Shaping a nanobody interface against Sm protein G

The target is Sm protein G from Bigelowiella natans: MSIKINIPDLKLFMEEEIQIQLKNKLCLKGTLRGFDQFLNIVLEKSSYSKESNYFDILIVRGNSIISVSKL

The starting binder is a 121-residue nanobody: EVQLVESGGGLVQAGGSLRLSCAASGRTSSIADMGWFRQAPGKERTFVARISLSGGSTYYADSVKGRFTISRDNAKNTVYLQMNSLKPEDTAIYYCAAYSWYGGLFLPRYWGQGTQVTVSS

Predicted starting complex, target first:
């Protein structure tokens, strides 16, 4: 049984603070600034949810994403 | 390429209204959504509003919901921001942005030079 990927239409989340569940069990938070057709995404002011350190700009590979949700 | 020109900024008293316009020219067929950002003195540029190509979907920052209205006239390649019930906190340079699928990437690719809005108390 394979993992079910659930990534909604990212245009709905443009400029919104979002949470990303990654395949490596980690969770990212950040503001959605862009995405491509392969669901690679650009996050601003991102951090792993358990940490206080921020990344100014982070590119998240689409193939590493399990799910995306609005915070 | 795409060129964006904002207009309609100025000085207005609190409680007043302004209407910003942003005319797009050049390769406008590549433009999808259009929107507005603003940058207050000493602050980072922040999102204000965005409208889909069709005009059927609009998106607003929480701080402007109910006061600002985005609209577009595709025949004129122009987007508008109607700003009502203005507050001193709305004082900023307002930037027009055009979103595109450049290289497959959906993001605000084109930016105007900005128009100053100053709201006095």
């Amino acid at each position: 049984m394979s993992i079910k990927i659930n990534i909604p239409d990212l245009k709905l989340f443009m400029e919104e603070e979002i949470q990303i569940q990654l395949k490596n069990k980690l969770c990212l938070k950040g503001t959605l600034r862009g995405f491509d057709q392969f669901l690679n995404i650009v996050l601003e002011k991102s951090s792993y949810s358990k940490e206080s350190n921020y990344f100014d700009i982070l590119i998240v590979r689409g193939n590493s994403i399990i799910s995306v949700s609005k915070l | 390429e795409v060129q964006l020109v904002e207009s309609g900024g100025g000085l207005v008293q609190a409680g007043g209204s302004l209407r910003l316009s942003c005319a797009a020219s050049g390769r406008t067929s590549s433009i999808a959504d259009m929107g507005w950002f603003r940058q207050a003195p000493g602050k980072e540029r922040t999102f204000v509003a965005r409208i889909s190509l069709s005009g059927g979907s609009t998106y607003y920052a929480d701080s402007v919901k109910g006061r600002f209205t985005i609209s577009r006239d595709n025949a004129k390649n122009t987007v508008y921001l109607q700003m009502n019930s203005l507050k001193p906190e709305d004082t900023a340079i307002y930037y027009c942005a055009a979103y595109s699928w450049y290289g497959g990437l959906f993001l605000p690719r084109y930016w105007g030079q900005g128009t100053q809005v100053t709201v006095s108390s």

The site on the target combines helical Lys11 and Leu12, nearby Met14 and Glu15, and a mostly strand region from Arg33 to Val42. Numbering runs sequentially along each chain and follows no antibody scheme. All structures and binding outcomes here are computed, and none has been measured. Each round makes one edit to the running best, initially the starting nanobody, which has no reliably predicted placement on the target.

We begin in the binder's CDR3 loop. Incorporating Gly104Phe is predicted to reduce affinity. A bulky ring replaces the most flexible residue, but neither version docks convincingly, so contacts cannot explain the result. Gly104 stays.

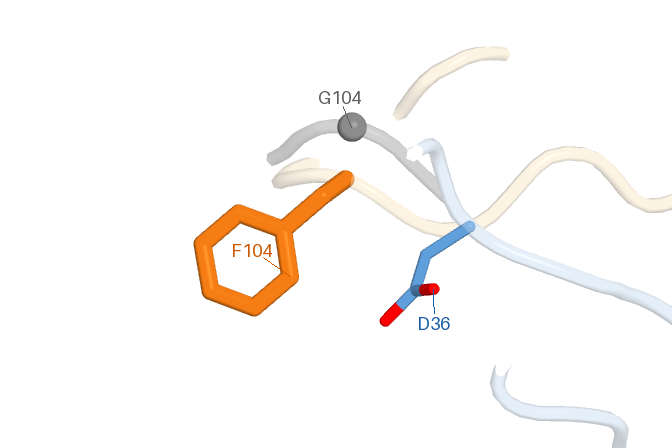
Gly104Phe near target Asp36, with the old residue in gray, the new one in orange and the target in blue. These views use one predicted model apiece and draw its polar contacts as dashes; only those that persist from model to model count as bonds in the text.

The short version for Leu105Trp, next door: likely better binding. The nanobody now takes a definite position, with Trp105 against target Gly34, Phe35, Asp36, Asn40 and Val42. Glycine leaves a strand's surface open, and a broad, flat indole plausibly covers it better than leucine can. This becomes the running best.

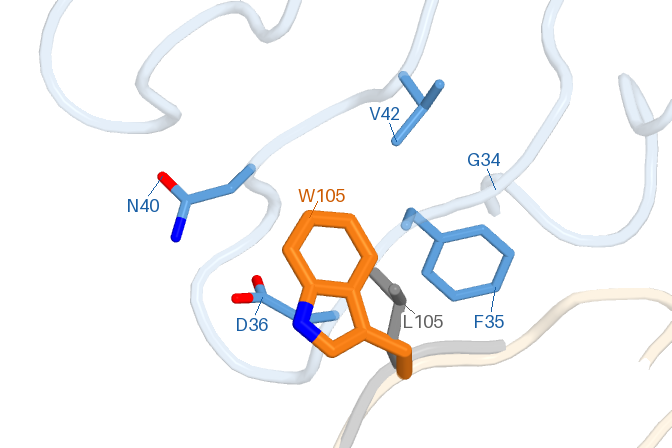
Leu105Trp with target Gly34, Phe35, Asp36, Asn40 and Val42.

Predicted affinity after Trp105His is sharply reduced. The placement becomes uncertain again. Histidine is aromatic, but probably too small and polar to cover the same patch.

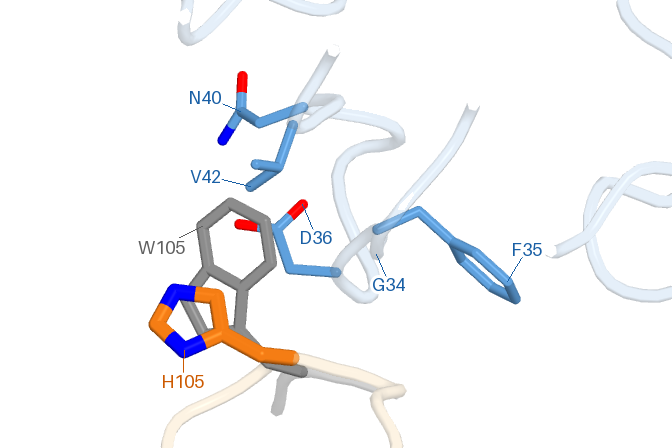
Trp105His overlaid on the earlier pose, near target Gly34, Phe35 and Val42.

The Gly104Ile variant's engagement with the target likely fades greatly. In the running best, Gly104 makes a backbone-to-backbone hydrogen bond with target Gln37, whereas the variant has no dependable docking. With phenylalanine also faring poorly, this suggests that the loop needs glycine's small size or backbone freedom.

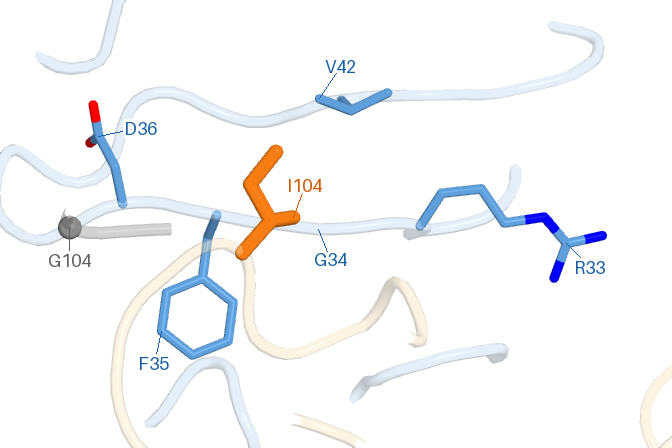
Gly104Ile overlaid on the earlier pose, near target Arg33 through Asp36 and Val42.

Incorporating Tyr99Phe, also in CDR3, is expected to reduce affinity. Tyr99 rests on target Met14 and hydrogen bonds to target Glu15. Without the hydroxyl the complex is no longer well defined, which points to a useful role for that bond.

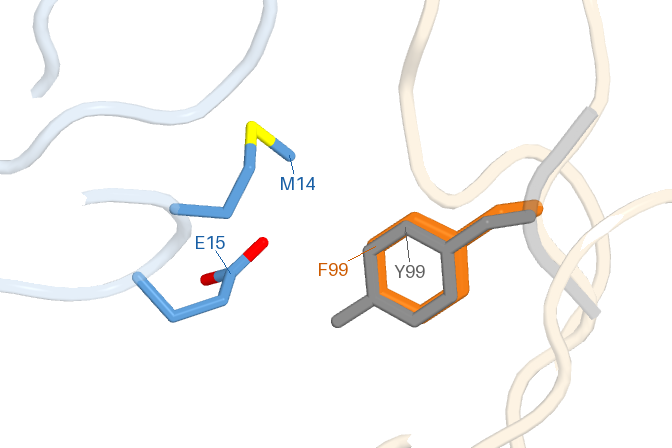
Tyr99Phe with target Met14 and Glu15.

For Trp105Ile, the short version is likely worse binding. No clear arrangement replaces the indole's contacts with the target strands. Isoleucine is strongly hydrophobic, so greasiness alone seems insufficient.

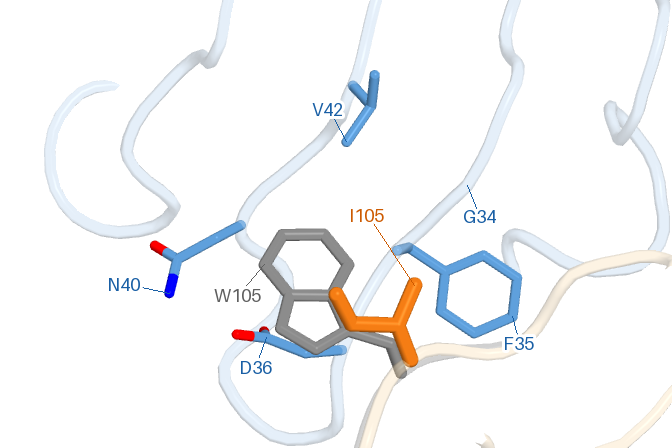
Trp105Ile with target Gly34, Phe35, Asp36, Asn40 and Val42.

Computed affinity after Phe106Tyr, in CDR3, is improved. Either ring lies against target Lys11, Met14 and Phe35, and the backbone hydrogen bond to Phe35 persists. The differences lie elsewhere: binder Arg50 gains hydrogen bonds to the backbone of target Leu12 and Met14, and binder Tyr99 settles against target Glu15, while binder Asp33 loses its salt bridge to target Lys11. The benefit may therefore be indirect. Tyr106 joins Trp105 in the running best.

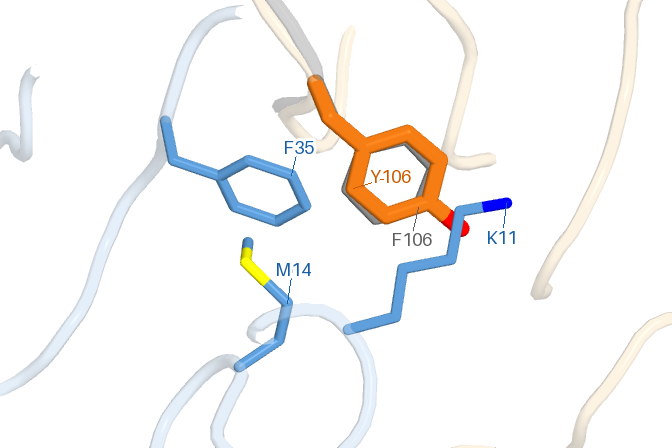
Phe106Tyr with target Lys11, Met14 and Phe35.

With Arg50Met, in CDR2, engagement likely fades steeply. Arginine hydrogen bonds to the backbone of target Lys11, Leu12 and Met14 and leans on Met14. Methionine keeps only the packing, since its side chain cannot donate hydrogen bonds to carbonyls. New contacts from binder Tyr59 to target Glu16 and binder Trp101 to target Ile7 apparently do not compensate.

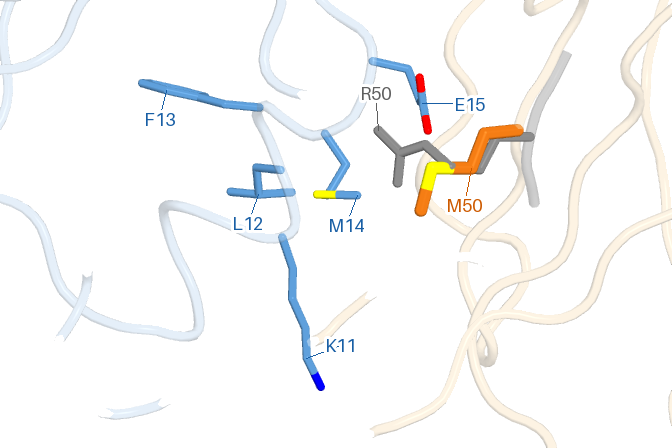
Arg50Met with target Lys11 through Glu15.

Incorporating Trp105Glu is predicted to reduce affinity severely. The model cannot place this variant with confidence. Besides removing the indole, the edit would bring a negative charge close to target Asp36 and nonpolar Val42, both probably poor neighbors for it.

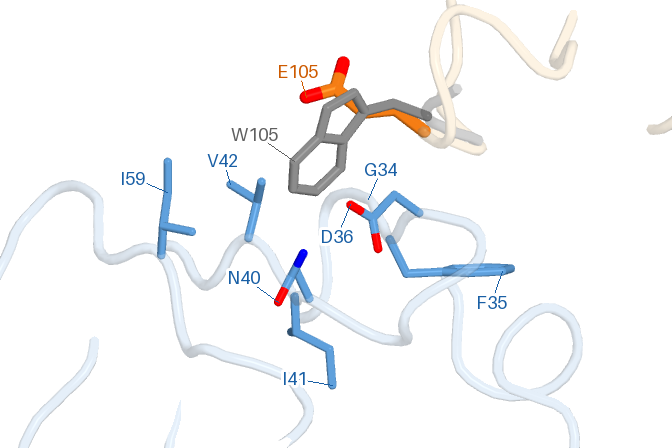
Trp105Glu overlaid on the earlier pose, near target Phe35, Asp36 and Val42.

The short version for Trp105Met: likely much worse binding. Methionine still meets target Gly34, Phe35 and Asp36 but loses Asn40 and Val42. A thin, flexible chain appears unable to span the patch as a fused ring does.

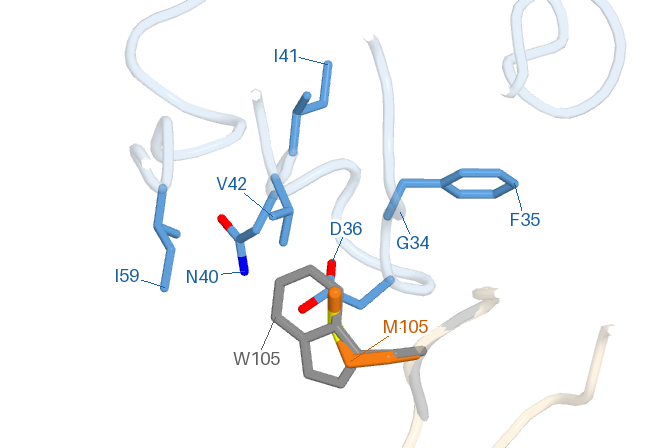
Trp105Met with target Gly34 through Asp36, Asn40 through Val42, and Ile59.

Modelled affinity after Tyr106Asn is greatly reduced. The ring that lay against target Lys11, Met14 and Phe35 is gone, and the docking becomes unreliable. Short, polar asparagine presumably offers little to their nonpolar surfaces, which include the hydrocarbon stem of the lysine.

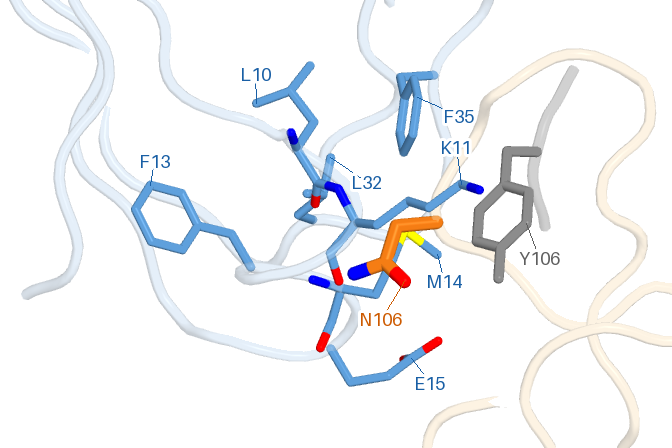
Tyr106Asn overlaid on the earlier pose, near target Lys11, Met14 and Phe35.

The Leu107Ile variant's engagement likely fades. This CDR3 leucine only grazes target Met14, Arg33 and Gly34. Isoleucine loses the brush with Met14, and binder Trp101 comes away from target Asp36. Branching closer to the backbone may shift the loop.

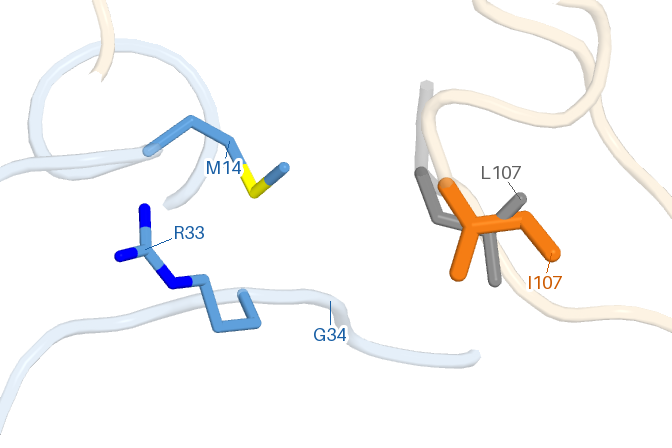
Leu107Ile with target Met14, Arg33 and Gly34.

Incorporating Trp105Tyr is expected to cut affinity sharply. Tyrosine retains target Phe35, Asp36, Asn40 and Val42 but no longer covers Gly34. Methionine reaches Gly34 and also does badly, so the likely requirement is to cover the whole patch at once.

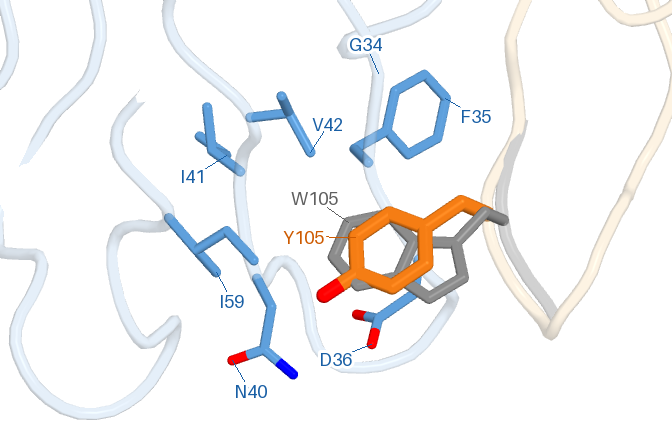
Trp105Tyr with target Gly34 through Asp36, Asn40 through Val42, and Ile59.

In short, Tyr106Leu likely means much worse binding. Tyrosine's fit against target Lys11, Met14 and Phe35 gives way to an unresolved complex. Since nonpolar leucine suffers as asparagine does, the position seems to need an aromatic ring, a common partner for methionine and phenylalanine.

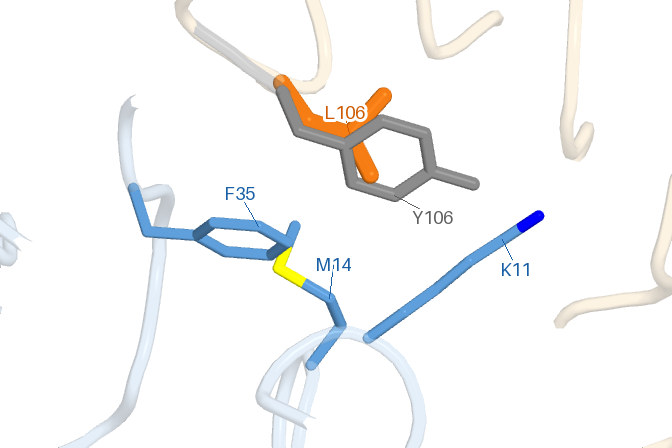
Tyr106Leu with target Lys11, Met14 and Phe35.

Predicted affinity after Pro108Ser, in CDR3, is reduced. Proline lightly contacts target Met14, Glu15 and Arg33, while serine skims only Glu15. Binder Arg50 loses its bonds to the backbone of target Leu12 and Met14, although a like-charge approach between binder Glu44 and target Glu44 also disappears. Proline may help mainly by stiffening the loop.

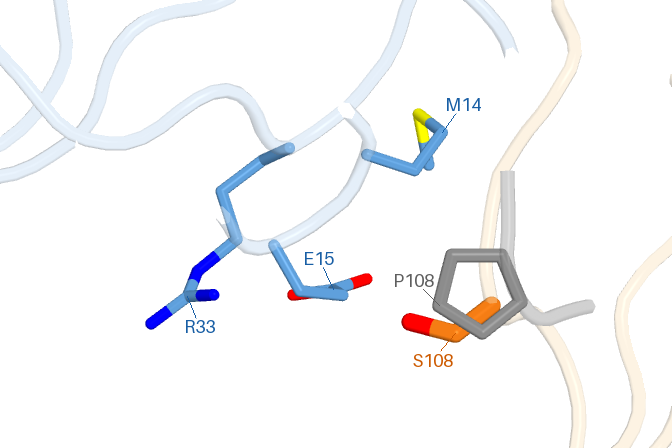
Pro108Ser with target Met14, Glu15 and Arg33.

The Leu107Asp variant's engagement likely falls a long way. Leucine's contacts with target Met14, Arg33 and Gly34 are faint, yet aspartate leaves no trustworthy placement. The cost of partly burying a charge may outweigh any attraction to Arg33.

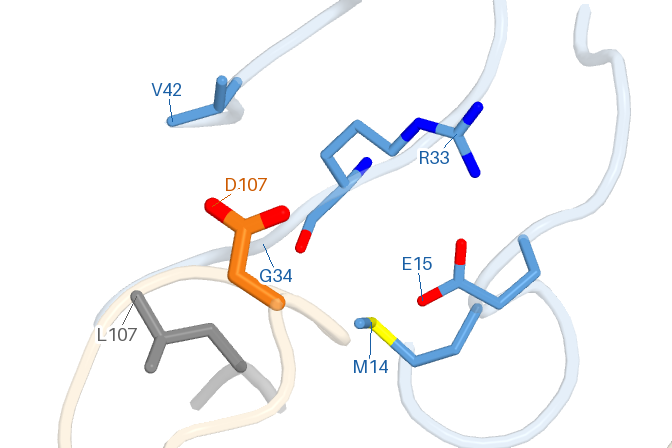
Leu107Asp overlaid on the earlier pose, near target Met14, Glu15, Arg33 and Gly34.

Incorporating Leu107Phe is predicted to boost affinity. Phenylalanine grazes the same target residues as leucine, so its own contacts do not explain the gain. Elsewhere, binder Asp33 recovers its salt bridge to target Lys11, binder Tyr59 meets that lysine too, and the Glu44 residues of the two chains separate. Binder Arg50 gives up its bonds to target Leu12 and Met14. The larger ring may reseat the nanobody slightly, and the edit enters the running best.

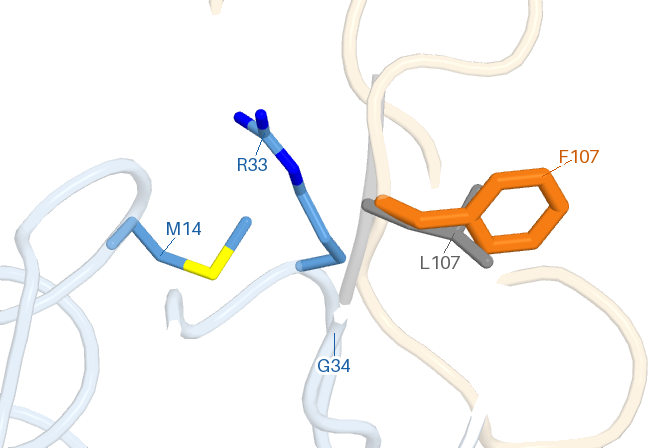
Leu107Phe with target Met14, Arg33 and Gly34.

The short version for Tyr59Val, in CDR2: likely no real change in binding. Tyrosine sits against target Lys11 and Leu12, whereas valine just brushes target Leu12 and Glu16. That packing seems to contribute little, and the running best keeps Tyr59.

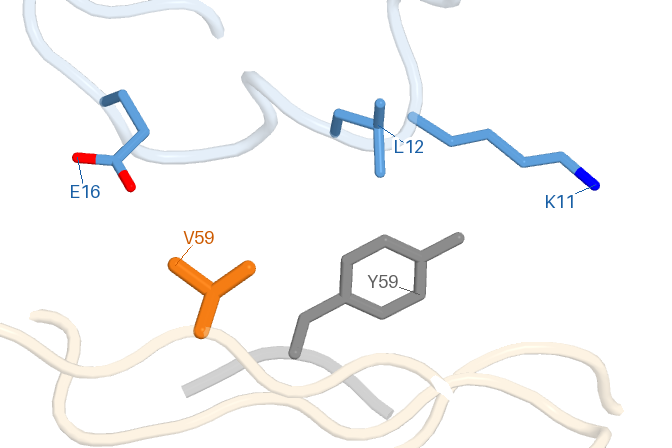
Tyr59Val with target Lys11, Leu12 and Glu16.

The best design overall carries Leu105Trp, Phe106Tyr and Leu107Phe. Its interface is modelled with confidence, and it is predicted to bind far better than the start.

Its sequence is: EVQLVESGGGLVQAGGSLRLSCAASGRTSSIADMGWFRQAPGKERTFVARISLSGGSTYYADSVKGRFTISRDNAKNTVYLQMNSLKPEDTAIYYCAAYSWYGGWYFPRYWGQGTQVTVSS

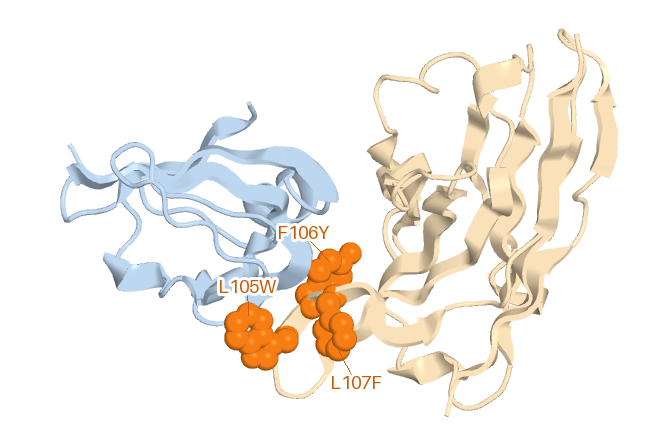
The final complex, with the target in pale blue, the binder in pale orange and the side chains changed from the start as orange spheres.

For this target, the predictions favor a CDR3 that combines backbone hydrogen bonds with broad aromatic contacts. Binder position 105 wants tryptophan, covering target Gly34 through Asp36 and Asn40 through Val42. Position 106 wants a ring, preferably tyrosine, against target Lys11, Met14 and Phe35, with its backbone bonded to Phe35. Glycine suits position 104, where the backbone bonds to target Gln37, and tyrosine suits 99, where the hydroxyl can reach target Glu15. Phenylalanine at 107 and proline at 108 are favored despite their light contact.

Outside CDR3, the predictions favor arginine at binder position 50, donating a hydrogen bond to the backbone of target Lys11, while position 59 tolerates valine. The model also shows salt bridges from binder Asp33 and Glu44 to target Lys11 and Lys45 respectively, binder Phe37 and Phe47 against target Glu15, and binder Trp101 against target Phe35 and Asp36, though no round tests those positions. The changes to avoid, by these predictions, are bulk at 104, smaller side chains at 105, loss of the ring at 106, negative charge at 105 or 107, and removal of the hydrogen-bonding groups at 50 and 99.